# Side-chain chemistry of a minibinder against a Paenibacillus methyltransferase

The site posed a mixed chemical problem: hydrophobic side chains on a helix, several strands and adjoining loops lay beside charged groups and backbone atoms that are costly to bury without a partner. The target was a putative phospholipid methyltransferase from an unclassified Paenibacillus, possibly a single domain of it, and the binder was a 70-residue, three-helix miniprotein. Nothing was measured experimentally; all structures and binding effects were computational predictions.

Target sequence: MAELGSGTGAITRVLKRHTTENMHVLLFEMDEAMRSQLKQDYPDFQVHANACQLTDVLSRAGLNALDCIISGLPFFNFPPALRMKLLDQVHQALRPGGQFIAFQYSLQMKKLLSEKFILERIGFVPLDFPPAFVYVCRKK

Starting binder: MSKKEFYRSAAAVAGIILVLLAESSSDEVIKSLEEERKEFIKEAKKLGFDDEELKRLNSGFDSIIEQVRQ

A model of the two together, with the target as the first chain:
């Protein structure tokens, strides 16, 4: 599985609790200081910088495809070209029937995610303002 | 990390638990949410959250846990 935009590791901590030692976990974080901290905190996980190279990272690791990709990246705030490149990488990296789980703070990504994936549901998490939305997507 | 970003991080963690554990028992989901509540309360205190802010954070976790039980 992979996490895109791991940051300080808030979601990464949850992944550690719910993954087995047999699972390959890839973390992607562009900030070098955060990557260094993630490597120290999660020595069993592989930490990489650029999520735009996701399929290249899989190939170099000897992996064919991922069952699940989780993202905290703010896709709607990215330039459209970068947004589409990242979503294409996600789609290519998933096995058929694999899941893409995207955390967003609005419904603005609904149409685009529905066009690229099977959008199974949008979870609502009203912990703060604005509320959080969890898009649950599947590759055909 | 700002207080707004902290609440957003807590929301993201809670939401991901609900998805990752969608096929799990309510007890397993609640256990995972309670473990994260403990971590977020600990970090909130370090960031200087006052009692009202801590109560709001706890109320948010309580609300999500209640949804799991329904």
């Amino acid at each position: 599985m992979a996490e895109l935009g791991s940051g300080t590791g808030a979601i990464t901590r949850v992944l550690k609790r719910h993954t087995t030692e047999n699972m390959h976990v890839l973390l992607f974080e562009m900030d070098e200081a955060m990557r260094s901290q993630l490597k120290q905190d999660y020595p069993d996980f592989q930490v990489h910088a650029n999520a735009c190279q996701l399929t290249d990272v899989l190939s170099r690791a000897g992996l064919n495809a991922l069952d699940c990709i989780i993202s905290g990246l703010p896709f709607f705030n990215f330039p459209p070209a970068l947004r589409m490149k990242l979503l294409d990488q996600v789609h290519q990296a998933l096995r058929p029937g694999g899941q893409f789980i995207a955390f967003q703070y609005s419904l603005q990504m609904k149409k685009l995610l529905s066009e690229k994936f099977i959008l199974e549901r949008i979870g609502f998490v009203p912990l703060d303002f604005p509320p959080a939305f969890v898009y649950v997507c599947r590759k055909k | 990390m700002s207080k707004k970003e902290f609440y957003r991080s807590a929301a993201a963690v809670a939401g991901i638990i609900l998805v990752l554990l969608a096929e799990s028992s309510s007890d397993e989901v609640i256990k995972s949410l309670e473990e994260e509540r403990k971590e977020f309360i600990k970090e909130a205190k370090k960031l200087g959250f006052d009692d009202e802010e801590l109560k709001r954070l706890n109320s948010g976790f309580d609300s999500i846990i209640e949804q799991v039980r329904q």

Each step changed the binder and was compared with the parent, the best design up to that point.

## 1. L57V

L57V was predicted to be neutral for binding. Both leucine and the shorter valine, in helix 3, only grazed target L127, so there was probably little to lose. The starting design remained the parent.

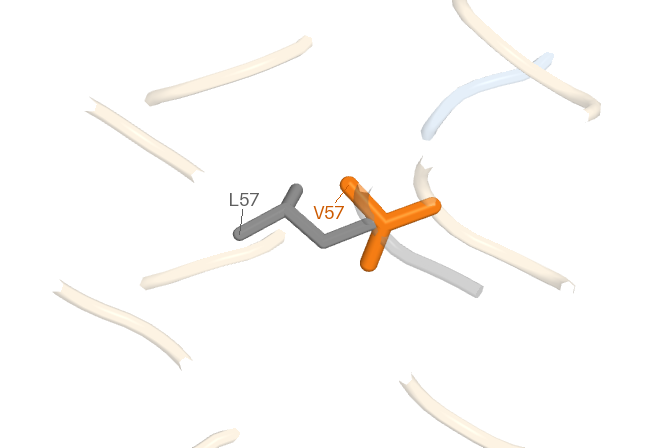
L57V, with no target residue near enough to draw; in close-ups, old side chains are gray, new ones orange and target residues blue. The close-ups each come from a single predicted structure, whose polar contacts are dashed; some don't hold up in repeat predictions, and the text doesn't count them.

## 2. A12R

A12R increased the predicted affinity. In helix 1, alanine had rested against target I11 and F103. Arginine kept those contacts, reached target G72 and hydrogen-bonded to its backbone, while binder R8 gained a hydrogen bond to target Y105. A long aliphatic stem with a polar tip apparently suited hydrophobic surface bordered by accessible backbone. The change was carried forward.

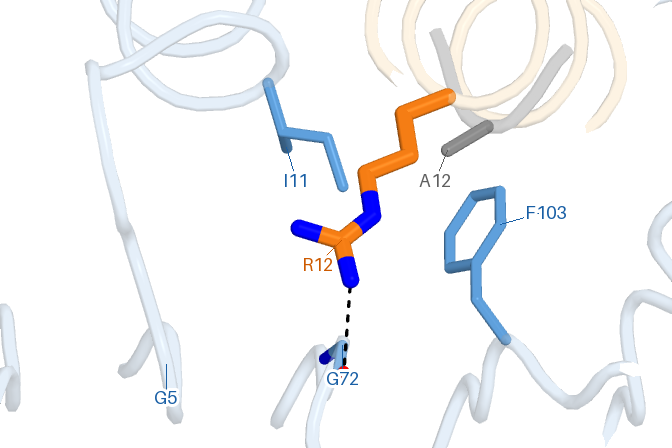
A12R with target G5, I11, G72 and F103.

## 3. I16L

With I16L, the modelled hold on the target was far looser than the parent's. Isoleucine in helix 1 had nestled among target I11, V14, I70 and F103; leucine retained only V14. Because the two are isomers, the loss pointed to shape, with branching at the β-carbon probably fitting this hollow better. New contacts elsewhere did not compensate, and I16 stayed.

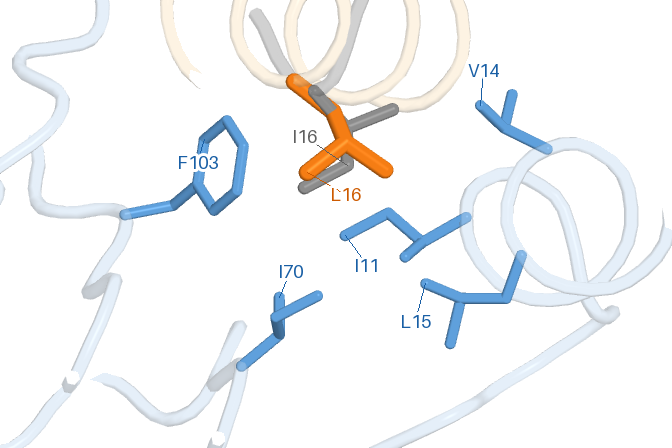
I16L with target I11, V14, L15, I70 and F103.

## 4. V13A

The V13A variant was predicted to bind about as well as the parent. Shortening this helix 1 side chain left it only brushing target A10 and V14. Binder I16 gained contact with target I101 and I17 with target V14, which may have offset this and other losses. The change was not kept.

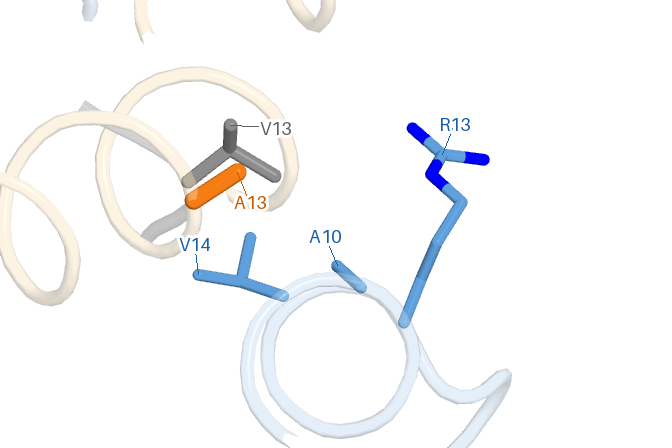
V13A with target A10, R13 and V14.

## 5. R8M

Carrying R8M, the binder was computed to bind worse than the parent. Methionine in helix 1 lay against target Y105 and made a backbone hydrogen bond to target D128, but lacked arginine's hydrogen bond to Y105. A charged donor seemed better suited to this polar spot, and R8 was retained.

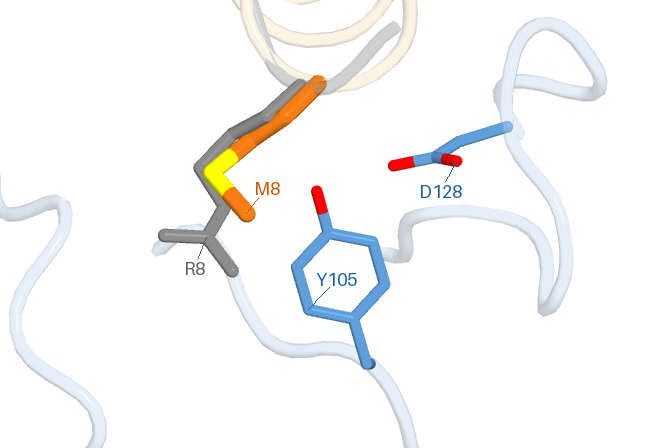
R8M with target Y105 and D128.

## 6. Q67N

The Q67N variant was expected to bind less avidly than the parent. Glutamine in helix 3 had hydrogen-bonded to the backbone of target F124. Asparagine, one methylene shorter, made no persistent contact, presumably for lack of reach. Helix 1 contacts also rearranged, and the change was rejected.

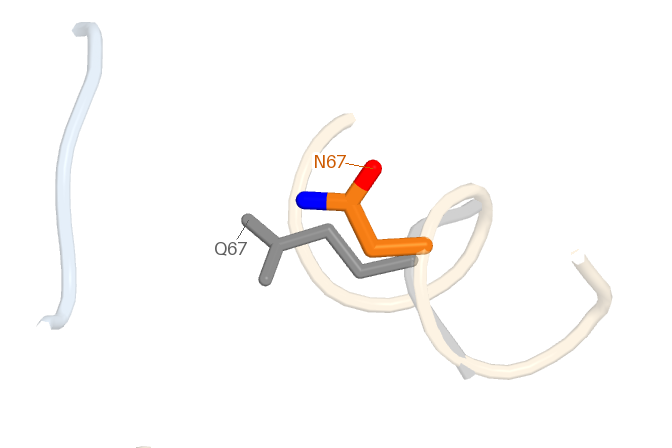
Q67N, with the old binder laid onto the new pose and no target residue near enough to draw.

## 7. S63D

S63D amounted to neither a gain nor a loss in predicted binding. Serine and aspartate alike only skimmed target P126 from helix 3, so the added charge probably stayed in solvent. The parent was unchanged.

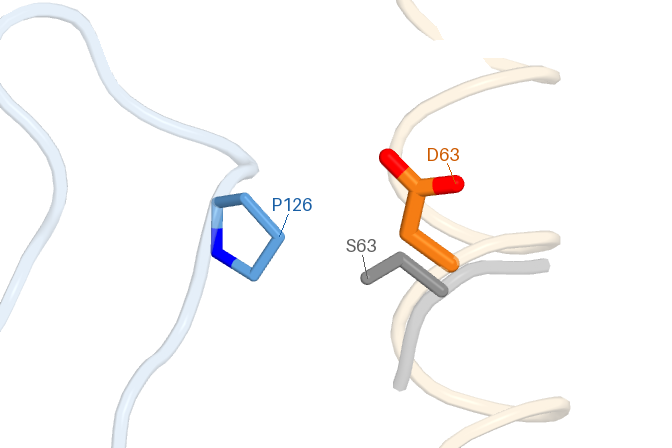
S63D with target P126.

## 8. S9E

S9E decreased the computed affinity. Glutamate in helix 1 pressed against target A10, which serine had scarcely reached. However, binder R12 lost target I11 and its bond to the G72 backbone, and replaced binder R8 as the partner of target Y105. The larger, acidic residue may have disturbed both nearby arginines. S9 was retained.

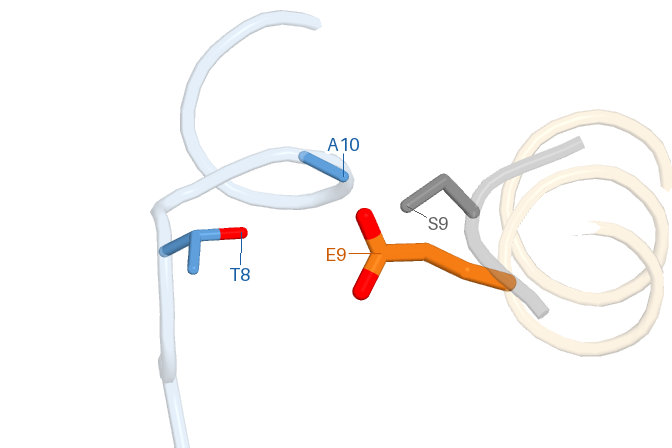
S9E with target T8 and A10.

## 9. Y7W

Y7W gave a firmer predicted hold than the parent's. Tyrosine in helix 1 had lain against target D128 and F129, whereas tryptophan settled on L127, a plausible partner for its broad ring. Binder I16 also gained target I101, and binder V19 gained target V134 and V136, suggesting a better-seated helix, although binder L20 left target H18. This variant became the parent.

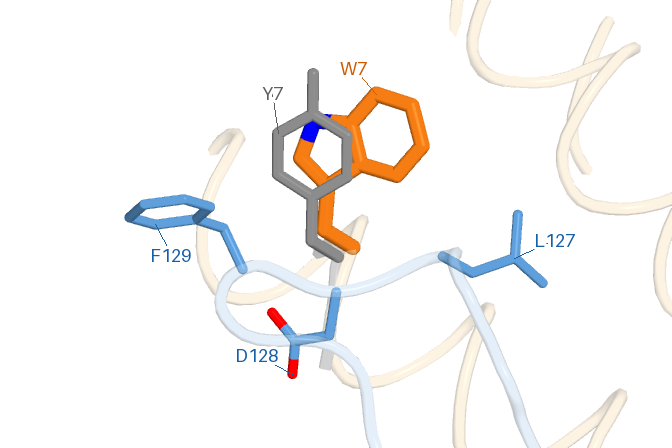
Y7W with target L127, D128 and F129.

## 10. I64F

The I64F variant was predicted to bind far worse. Phenylalanine in helix 3 touched the same target residues as isoleucine, V125, P126 and L127, so its own contacts did not explain the drop. Its bulk may have pushed neighbours away, since binder F61 lost target L127 and binder S63 lost target P126. I64 stayed.

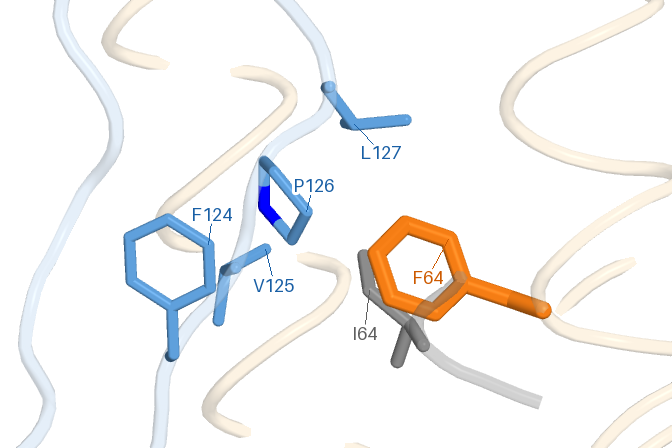
I64F with target F124, V125, P126 and L127.

## 11. K31A

Carrying K31A, the binder was modelled as binding like the parent. Neither residue at this helix 2 position made lasting contact with the target, consistent with a place outside the interface. The change was not adopted.

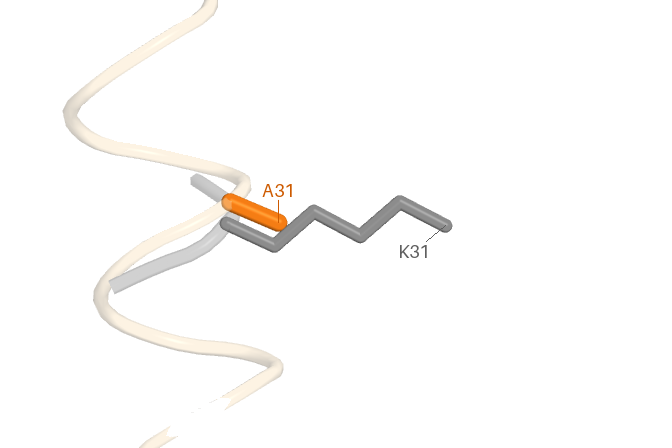
K31A, with no target residue near enough to draw.

## 12. G15N

The G15N variant was expected to bind less avidly. Glycine in helix 1 had sat just within reach of target F103, V125 and V134. Asparagine pressed into V125 and V134, the pose shifted, and binder W7 and A11 both lost target L127. This hydrophobic surface probably left little room for a polar side chain, and glycine was kept.

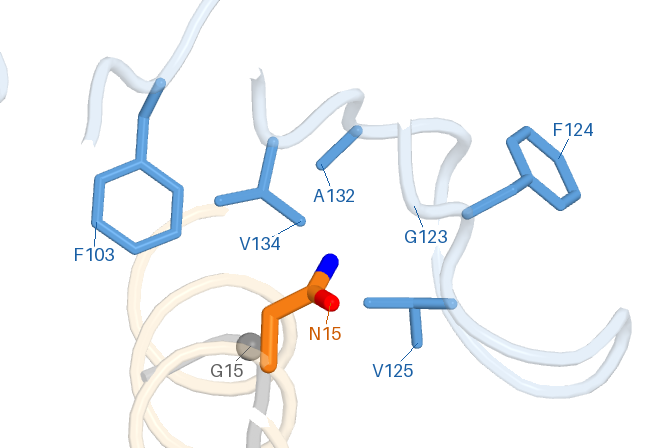
G15N with target F103, G123, F124, V125, A132 and V134.

## 13. A11Q

A11Q represented a predicted loss for binding. Alanine in helix 1 had touched target L127; glutamine instead hydrogen-bonded to the backbone of target V125, P126 and P130. Meanwhile, binder I16 lost target I101 and binder V19 lost target V134. The new bonds may not have repaid the weakened hydrophobic packing, and the change was discarded.

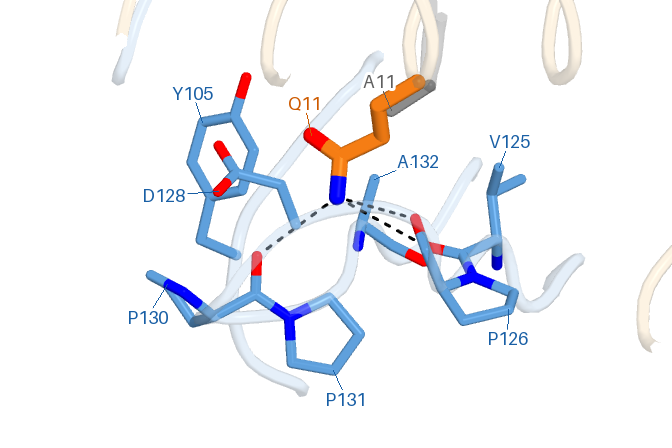
A11Q with target Y105, V125, P126, D128, P130, P131 and A132.

## 14. A11S+L21N+S32E

Together, A11S+L21N+S32E increased the predicted affinity. Serine 11 stayed small, keeping target L127 and adding D128. In the loop after helix 1, asparagine 21 replaced leucine's nonpolar contact with target H18 by a hydrogen bond. In helix 2, where serine 32 had no persistent partner, glutamate formed a salt bridge with target R17 and a hydrogen bond to H18. Polar partners plausibly suited this basic patch, but no single change could be credited. All three were carried forward.

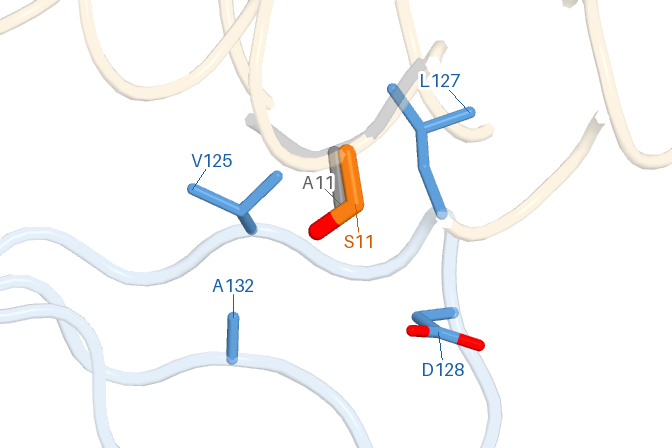
A11S with target V125, L127, D128 and A132.

## 15. Q67E

With Q67E, the modelled hold was looser than the parent's. Glutamate matched glutamine's length but lost both the contact with target F124 and the hydrogen bond to its backbone. Together with Q67N, this suggested that the position needed both reach and an amide donor. Q67 stayed.

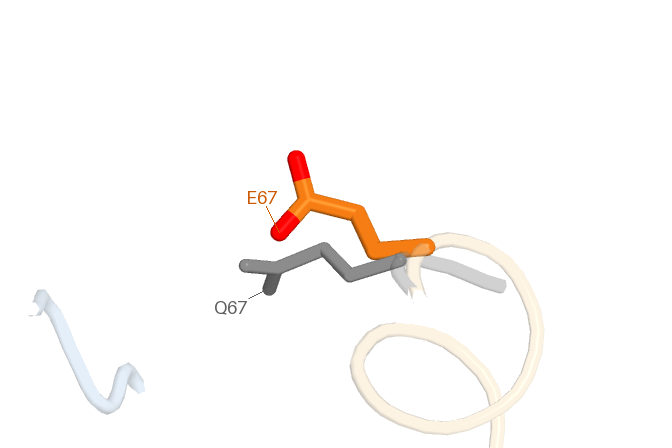
Q67E, with the old binder laid onto the new pose and no target residue near enough to draw.

## 16. L18Q+N21L+G60F

The L18Q+N21L+G60F variant was predicted to bind far worse. Position 18 in helix 1 lost its backbone hydrogen bond to target R121, and leucine 21 touched target H18 without bonding to it. In helix 3, phenylalanine 60 lay against target V125 and L127, where glycine had only grazed P126 and L127. The pose shifted, perhaps through crowding, but the effects could not be separated. None was kept.

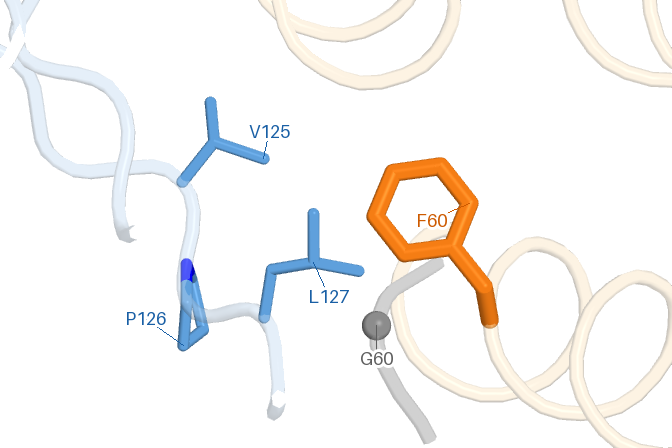
G60F with target V125, P126 and L127.

## 17. E36P

Carrying E36P, the binder was computed to bind worse. Glutamate had formed salt bridges with target R13 and R17, whereas proline merely brushed R17. Proline removed the charge and may also have distorted helix 2, so the parent stood.

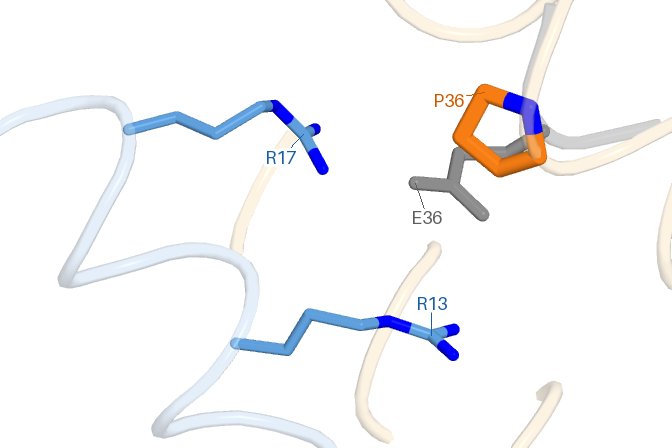
E36P with target R13 and R17.

## 18. L20K+E36D+F61Y

The L20K+E36D+F61Y variant was expected to bind less avidly. Lysine 20 in helix 1 largely gave up leucine's contact with target H18. Aspartate 36, still acidic but shorter, lost the salt bridges to target R13 and R17. Tyrosine 61 in helix 3 touched target L127 as phenylalanine had. Lost charge pairing was a plausible but unisolated cause, and the set was rejected.

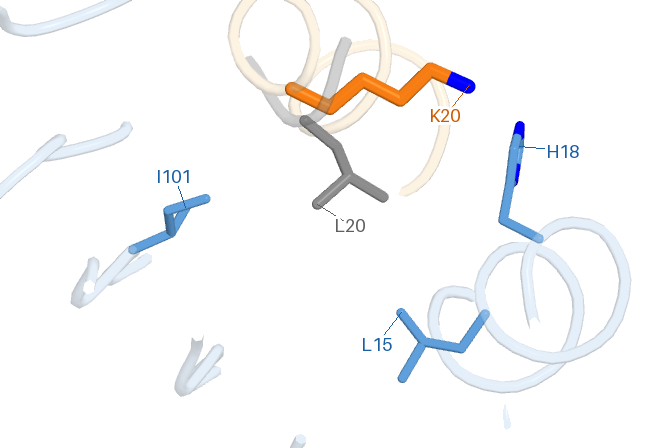
L20K with target L15, H18 and I101.

## The final design and the target's preferences

The best design came from step 14. It carried Y7W+A11S+A12R+L21N+S32E, had a confidently modelled interface, and was predicted to bind far better than the starting binder.

Final binder: MSKKEFWRSASRVAGIILVLNAESSSDEVIKELEEERKEFIKEAKKLGFDDEELKRLNSGFDSIIEQVRQ

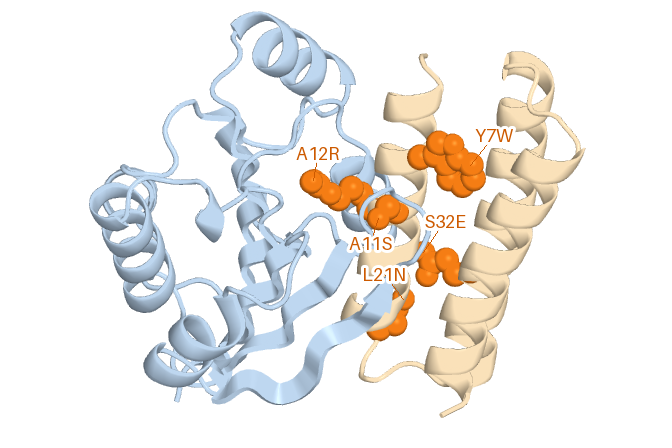
The final complex, with the target pale blue, the binder pale orange and side chains that differ from the start as orange spheres.

The predictions favored a closely fitted hydrophobic centre. Binder I16 filled the hollow formed by target I11, V14, I70, I101 and F103, with binder V19 alongside. Binder W7, F61 and I64 gathered around target L127, while glycine at binder position 15 and a small residue at 11 appeared to allow close approach.

Around that centre, the predictions favored long polar side chains: binder R12 for the target G72 backbone, R8 for target Y105 and D128, and Q67 for the target F124 backbone. Binder E36 and E32 paired with the target's basic R13 and R17, and binder N21 with target H18, although E32 and N21 were introduced only as part of a group.

Binder positions 13, 31, 57 and 63 tolerated the changes tried. The predictions argued most strongly against leucine at 16 and phenylalanine at 64. They also disfavored glutamate at 9, glutamine at 11, asparagine at 15, and replacements that gave up the polar bonds of positions 8, 36 or 67.